Designing a minibinder against an archaeal SUI1 homolog

The surface this binder covers on its target, an archaeal homolog of the protein translation factor SUI1, combines a lysine-rich helix, several strands and the loops beside them. Positively charged side chains lie next to small residues that leave the backbone accessible. The structures and binding outcomes discussed here are all computed, with no affinity measurements behind them.

The target sequence is MAEDLTCSVCGLPKELCLCEDVKREQTTVTIRTEKRTYGKLVTIVEGVSADMLKQVASELKKACATGGAVKNGTIELQGDNVRKLNTILPKKGFTVSQ

The starting minibinder, 94 residues long, is SLSIEENARIMADNYMLLYDIKRRNGDEAVAGPYDIVDNRMEELAESYSEDEFEEFAKLALEFAGSSGAFGNLLTNIEIVADDATFDRVLKSLQ

Folding the sequences together gives this model.
Amino acid sequence: MAEDLTCSVCGLPKELCLCEDVKREQTTVTIRTEKRTYGKLVTIVEGVSADMLKQVASELKKACATGGAVKNGTIELQGDNVRKLNTILPKKGFTVSQ
Amino acid sequence: SLSIEENARIMADNYMLLYDIKRRNGDEAVAGPYDIVDNRMEELAESYSEDEFEEFAKLALEFAGSSGAFGNLLTNIEIVADDATFDRVLKSLQ
């Protein structure tokens, strides 16, 4: 039996499917910093949908070479990563609002 | 499975190792390894009760001691823990 070769959302063959790319392009994210314990900074990324949070958080942690987690529907990264993320997030297919 | 103390020792050792590598070899050398270590901490935070994660965090910080990795470890614990648990961890350091 052939594997499922079509995307259940768009109907195209999976190798041609752009659903995630389109979803990212339609996703507007915001970036801000917060001051935490002992004056340490964290960077907060808001606007990523719940189903993408863990995957996107992993991608951003790798790209920024820093620690982080998903918390309360947002992505939190150690340090001030605003300038990096303004470059990284568009390369990952997102629209950055500011 | 590993005990809370064993997980805390491994976590602290990994943070100390990555701190050392980052200082010697730069950010790119630790990009992938940080993701692996952080995913493990998130897993523990999700599977442990509040009391278990508090014990884990206190031990990991104790094992990191005065090393250069202490601050990064503390900050990531603050990120993954709920506020009440982190407050208790922080009070134990004072």

The binder's second helix faces target Lys54, Ser58, Lys61 and the stretch from Ala65 to Val70. Its fourth helix lies across the strands, between target Arg36 and Gln78. Each design is made from, and compared with, the best one so far, called the reference. All substitutions are in the binder.

We begin with D27I. Binder Asp27, in a loop, rests against target Ala65 and forms a salt bridge with target Lys84. Predicted binding is reduced, and the complex can no longer be modelled with confidence. Isoleucine could still offer Ala65 a nonpolar surface, but it cannot pair with lysine, so the missing charge is a likely cause.

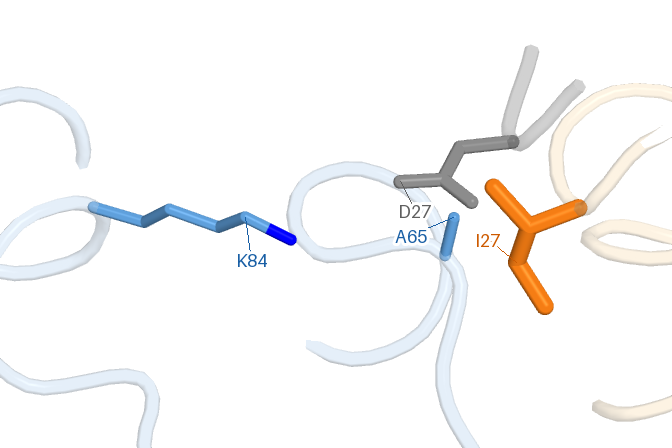
D27I beside target Ala65 and Lys84, with the old side chain gray, the new one orange and target residues blue, as in all the close-ups. The close-ups each come from a single predicted structure, whose polar contacts are dashed; the text follows the consensus of the predictions, so the two can differ.

In E42L+N72R, one substitution replaces binder Glu42, which forms salt bridges with target Lys54 and Lys61, touches Ala69 and hydrogen bonds to the Val70 backbone. The other replaces Asn72, which has a backbone hydrogen bond with target Gln78. The pair is predicted to diminish binding and yields no reliable pose. Removing an acid and adding a base plausibly suits this positive surface poorly, though the two effects cannot be separated.

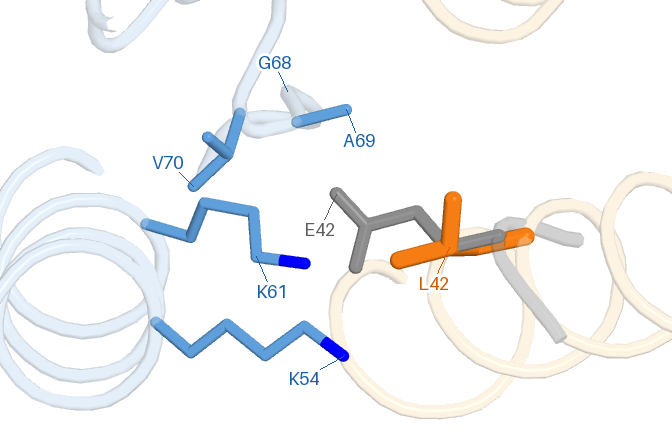
E42L with target Lys54, Lys61, Gly68, Ala69 and Val70.

T75P+F86V alters two packing residues: binder Thr75 lies against target Gln78, and Phe86, in the fifth helix, against target Thr37. Predicted binding is reduced, with the binder's placement left uncertain. Proline lacks the amide hydrogen used in helical hydrogen bonding, and valine has less reach than phenylalanine. Either could be responsible.

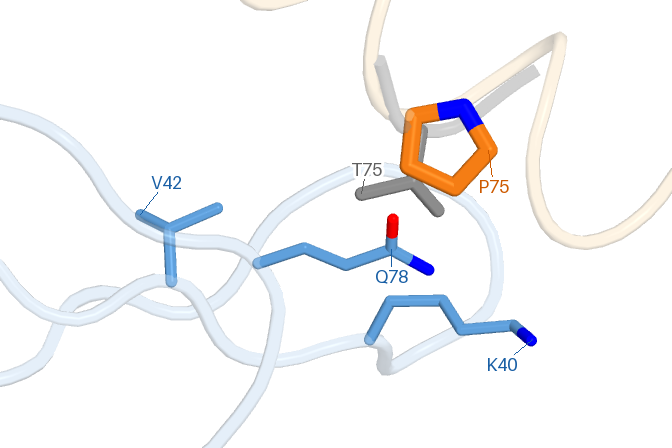
T75P with target Lys40, Val42 and Gln78.

Next comes N76Q+T85V. Binder Asn76 hydrogen bonds to the backbone of target Gly68, while Thr85 has no lasting contact with the target. This design is predicted to boost binding and becomes the reference. Gln76 keeps the backbone bond, lies against Gly68 and adds a hydrogen bond to target Gln78. Its extra methylene probably lets the amide reach both partners. Val85 stays off the interface, but an effect through the binder's fold cannot be excluded.

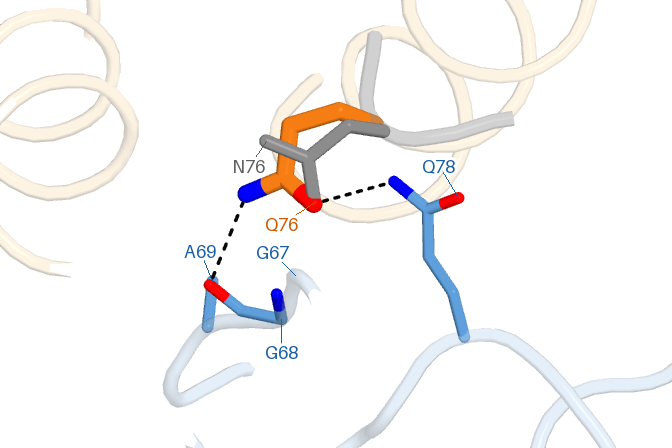
N76Q with target Gly67, Gly68, Ala69 and Gln78.

E5K reverses the charge of Glu5, a first-helix residue with no regular partner on the target. Predicted binding is essentially unchanged, and the substitution is not kept. Lys5 finds no partner either, which suggests that charge this far from the interface matters little.

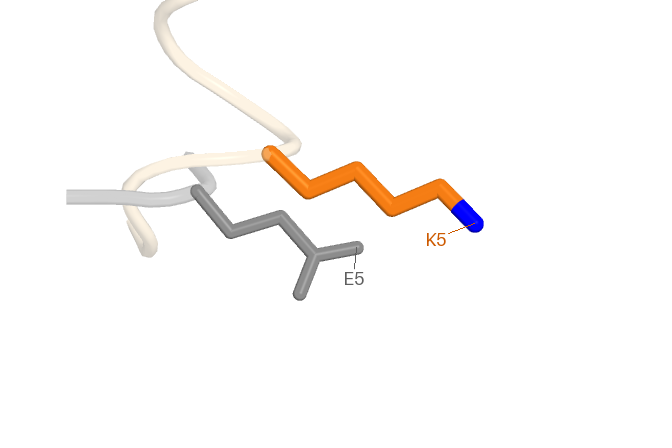
E5K, with no target residue near enough to draw.

E78D shortens an acid in the fourth helix. Binder Glu78 lies against target Arg36, hydrogen bonds to both the side chain and backbone of Thr37, and has a backbone hydrogen bond with Lys71. With aspartate, predicted binding is reduced. Asp78 keeps the Arg36 and Lys71 contacts and even gains a salt bridge with Arg36, but both bonds to Thr37 disappear, as does the packing of binder Phe86 on that residue. Since the charge is the same, length appears to be the issue: a new salt bridge need not repay the loss of well-placed hydrogen bonds.

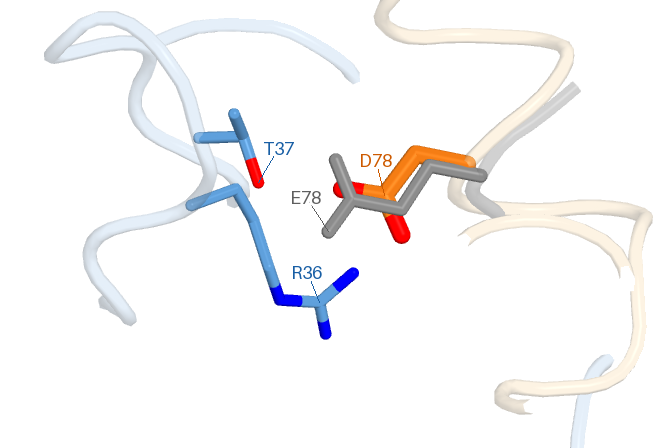
E78D with target Arg36 and Thr37.

A31K+E78R introduces two bases. Binder Ala31, in a loop, touches target Lys62 and Ala65, and Glu78 holds its contacts with target Arg36, Thr37 and Lys71. Predicted binding is greatly reduced, and no dependable arrangement emerges. Each new positive charge would sit near a positive target residue, so repulsion at one or both sites is a reasonable inference.

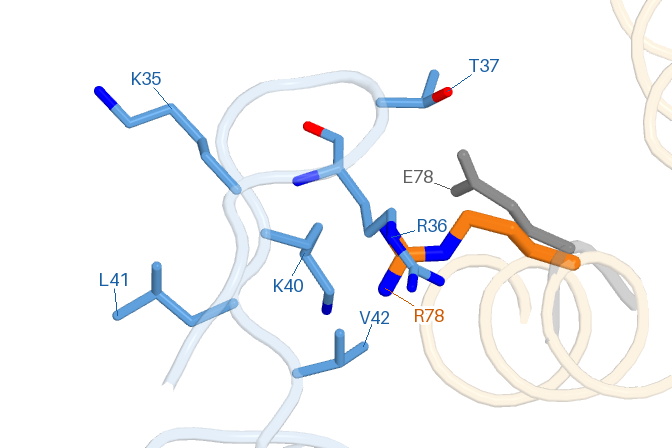
E78R, with the variant overlaid on the earlier design's pose, among target Lys35, Arg36, Thr37, Lys40, Leu41 and Val42.

E78R+F86N replaces two binder residues that meet target Thr37, Glu78 through hydrogen bonds and Phe86 through packing. The combination is predicted to diminish binding, and its docking is uncertain. Arginine cannot accept hydrogen bonds as a carboxylate does, and asparagine offers little nonpolar surface, so both holds on Thr37 may suffer.

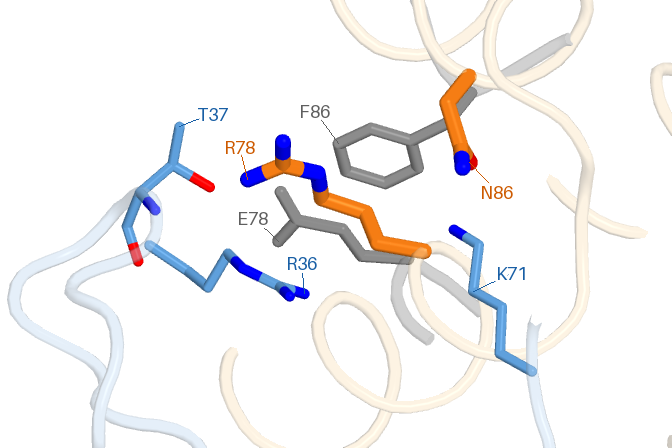
E78R+F86N with target Arg36, Thr37 and Lys71.

D82E+K91R preserves charge at binder Asp82, in a loop, and Lys91, in the fifth helix. Neither touches the target consistently. Predicted binding is improved, and both substitutions join the reference. Glu82 and Arg91 also lack steady target contacts, so the interface does not explain the gain or show which one matters.

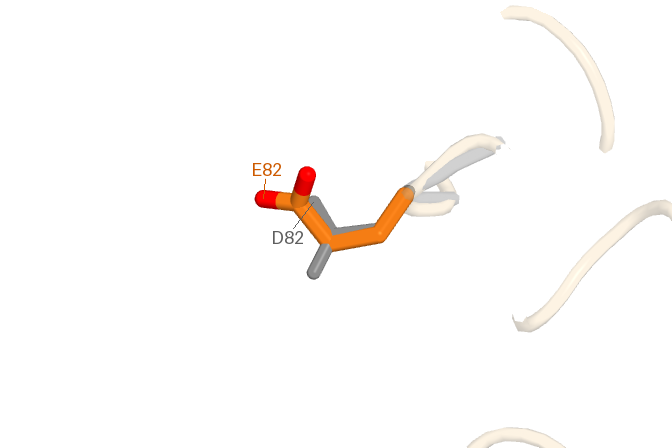
D82E, with no target residue within drawing range.

In E42L+Q76N, leucine replaces binder Glu42, which in this reference touches only target Ala69. Gln76, with its bonds to target Gly68 and Gln78, returns to asparagine. Predicted binding is sharply reduced, and the model settles on no trustworthy pose. The design removes an acid near the target's lysines and gives up the longer amide. The result fits the earlier designs at both positions without assigning either a share.

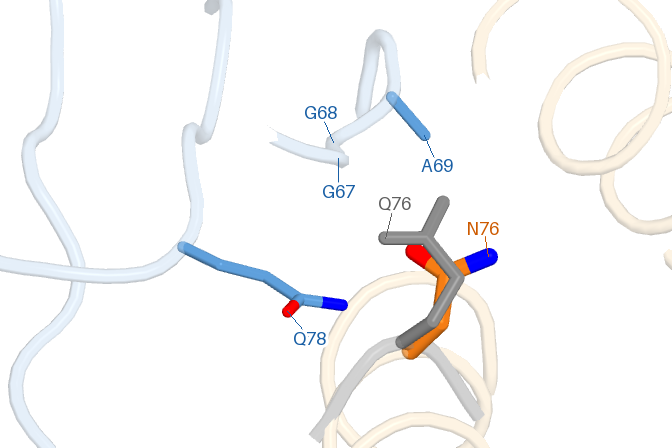
Q76N with target Gly67, Gly68, Ala69 and Gln78.

N72Q+E78W enlarges binder Asn72, which has the backbone bond with target Gln78, and Glu78, the partner of target Arg36, Thr37 and Lys71. Together they are predicted to diminish binding greatly, leaving the complex poorly defined. Tryptophan is bulky and has no carboxylate to offer Thr37, a plausible cause, although Gln72 may contribute.

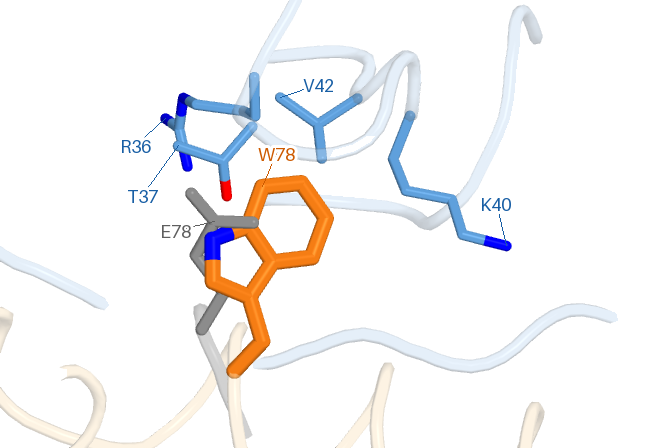
E78W with target Arg36, Thr37, Lys40 and Val42.

E46P+F86A changes binder Glu46, which only grazes target Lys54, and Phe86, which rests on target Thr37. Here predicted binding is much reduced, and the binder cannot be placed reliably. Proline may distort the second helix, while alanine removes the aromatic ring. A substitution can harm the fold even where the original contact is faint.

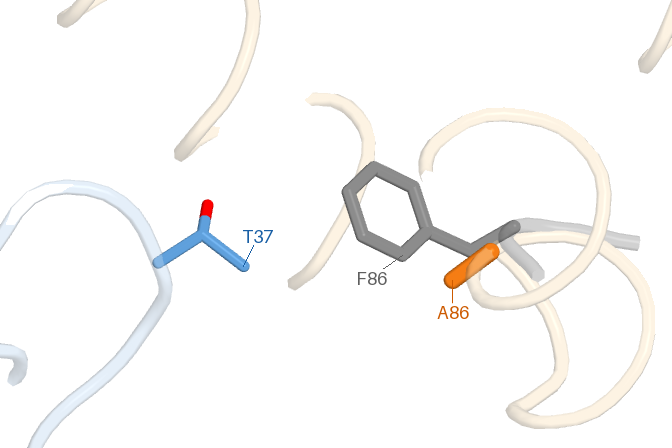
F86A with target Thr37.

S66P puts proline in a binder loop, where Ser66 makes no persistent target contact. Predicted binding stays about the same, so the reference keeps serine. Pro66 also remains clear of the target, and the loop presumably accommodates proline more easily than a helix would.

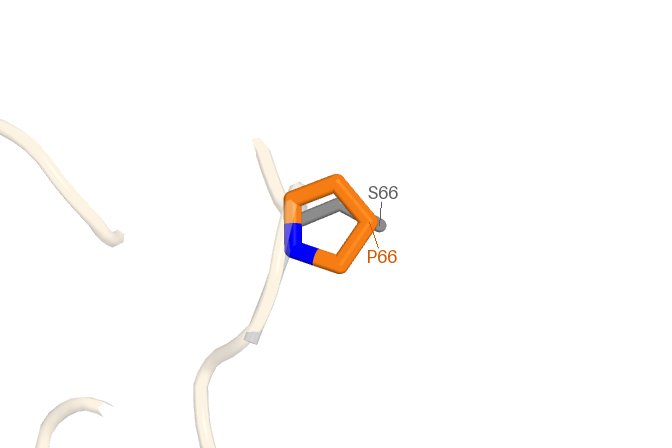
S66P, with no target residue close enough to show.

P33G replaces Pro33, near the start of the binder's second helix and without a steady contact of its own. Predicted binding is greatly improved, making this the new reference. Gly33 has no steady contact either, but other residues adjust. Binder Asp27 regains its salt bridge with target Lys84, and Tyr34 now lies against target Gly67. Meanwhile binder Ala31 leaves target Lys62, and Asp83 loses its salt bridge with target Lys71. Backbone freedom from glycine may let the loop and helix settle better against the target.

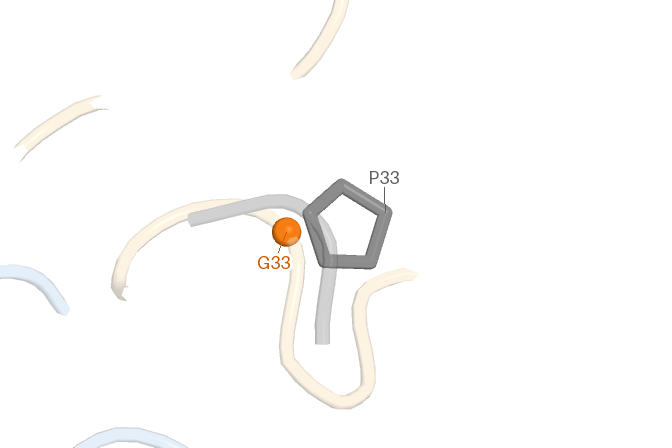
P33G, with no target residue near enough to appear.

L90F enlarges binder Leu90, which sits against target Thr37. Predicted binding is roughly unchanged, and leucine stays. Phe90 keeps the contact, while binder Phe70 gains packing on target Tyr38 and Glu78 on target Thr37. Either hydrophobic residue seems adequate here, and additional contacts do not guarantee a better prediction.

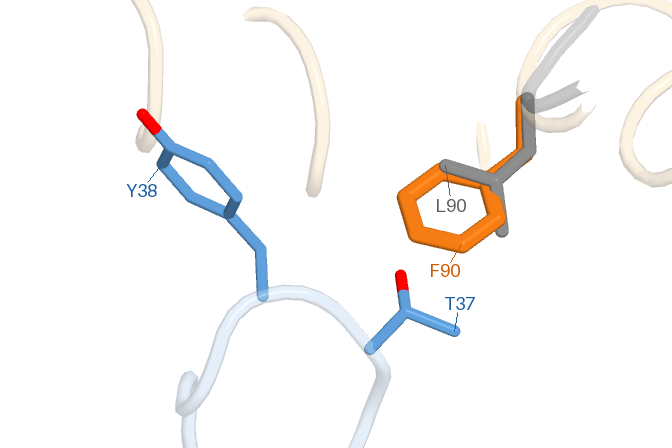
L90F with target Thr37 and Tyr38.

In E42D+E78R, aspartate replaces binder Glu42, now paired with target Lys54 and touching Ala69. Arginine replaces Glu78 at target Arg36, Thr37 and Lys71. This is predicted to diminish binding substantially. Asp42 loses the salt bridge and scarcely reaches Ala69. Arg78 keeps the backbone bond with Lys71, but loses the Thr37 bonds and brings positive charge close to Arg36, and binder Phe86 comes away from Thr37. Short reach at one site and repulsion at the other probably both contribute.

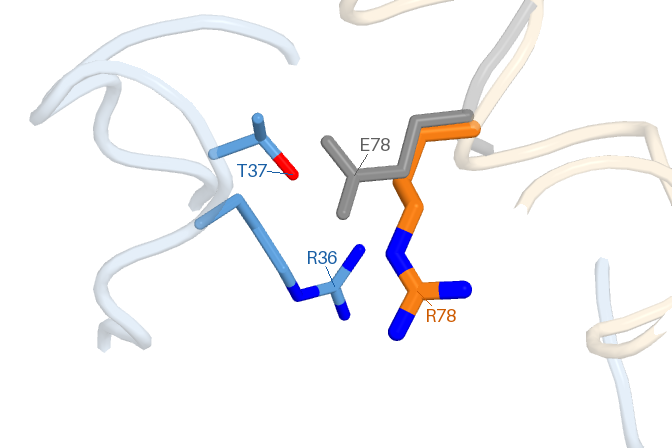
E78R with target Arg36 and Thr37.

The best design overall carries P33G+N76Q+D82E+T85V+K91R. Its predicted binding is greatly improved over the start, and its interface is modelled with confidence.

The final sequence is SLSIEENARIMADNYMLLYDIKRRNGDEAVAGGYDIVDNRMEELAESYSEDEFEEFAKLALEFAGSSGAFGNLLTQIEIVAEDAVFDRVLRSLQ

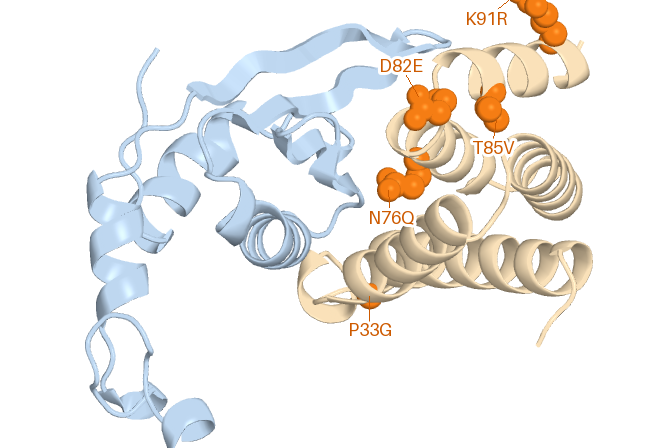
The whole final complex, with the target pale blue, the binder pale orange and side chains that differ from the start as orange spheres.

The predictions favor a binder that meets this target's positive surface with acids of the right length. Single substitutions support Asp27, facing target Lys84, and Glu78, reaching target Thr37 beside Arg36. Paired substitutions suggest keeping Glu42 near target Lys54, a glutamine at binder position 76 to span target Gly68 and Gln78, and Phe86 against target Thr37. Binder position 90 accepts leucine or phenylalanine. In the final model, binder Asp35 and Asp38 also pair with target Lys61, while Tyr34, Leu74 and Ile79 supply packing, though none of these is varied.

Away from direct contact, the predictions prefer glycine to proline at binder position 33. They argue against shortening or removing the interface acids, placing bases opposite target Arg36 or Lys62, shrinking Phe86, and putting proline within the contacting helices, with all but the first warning resting on designs that change two residues at once.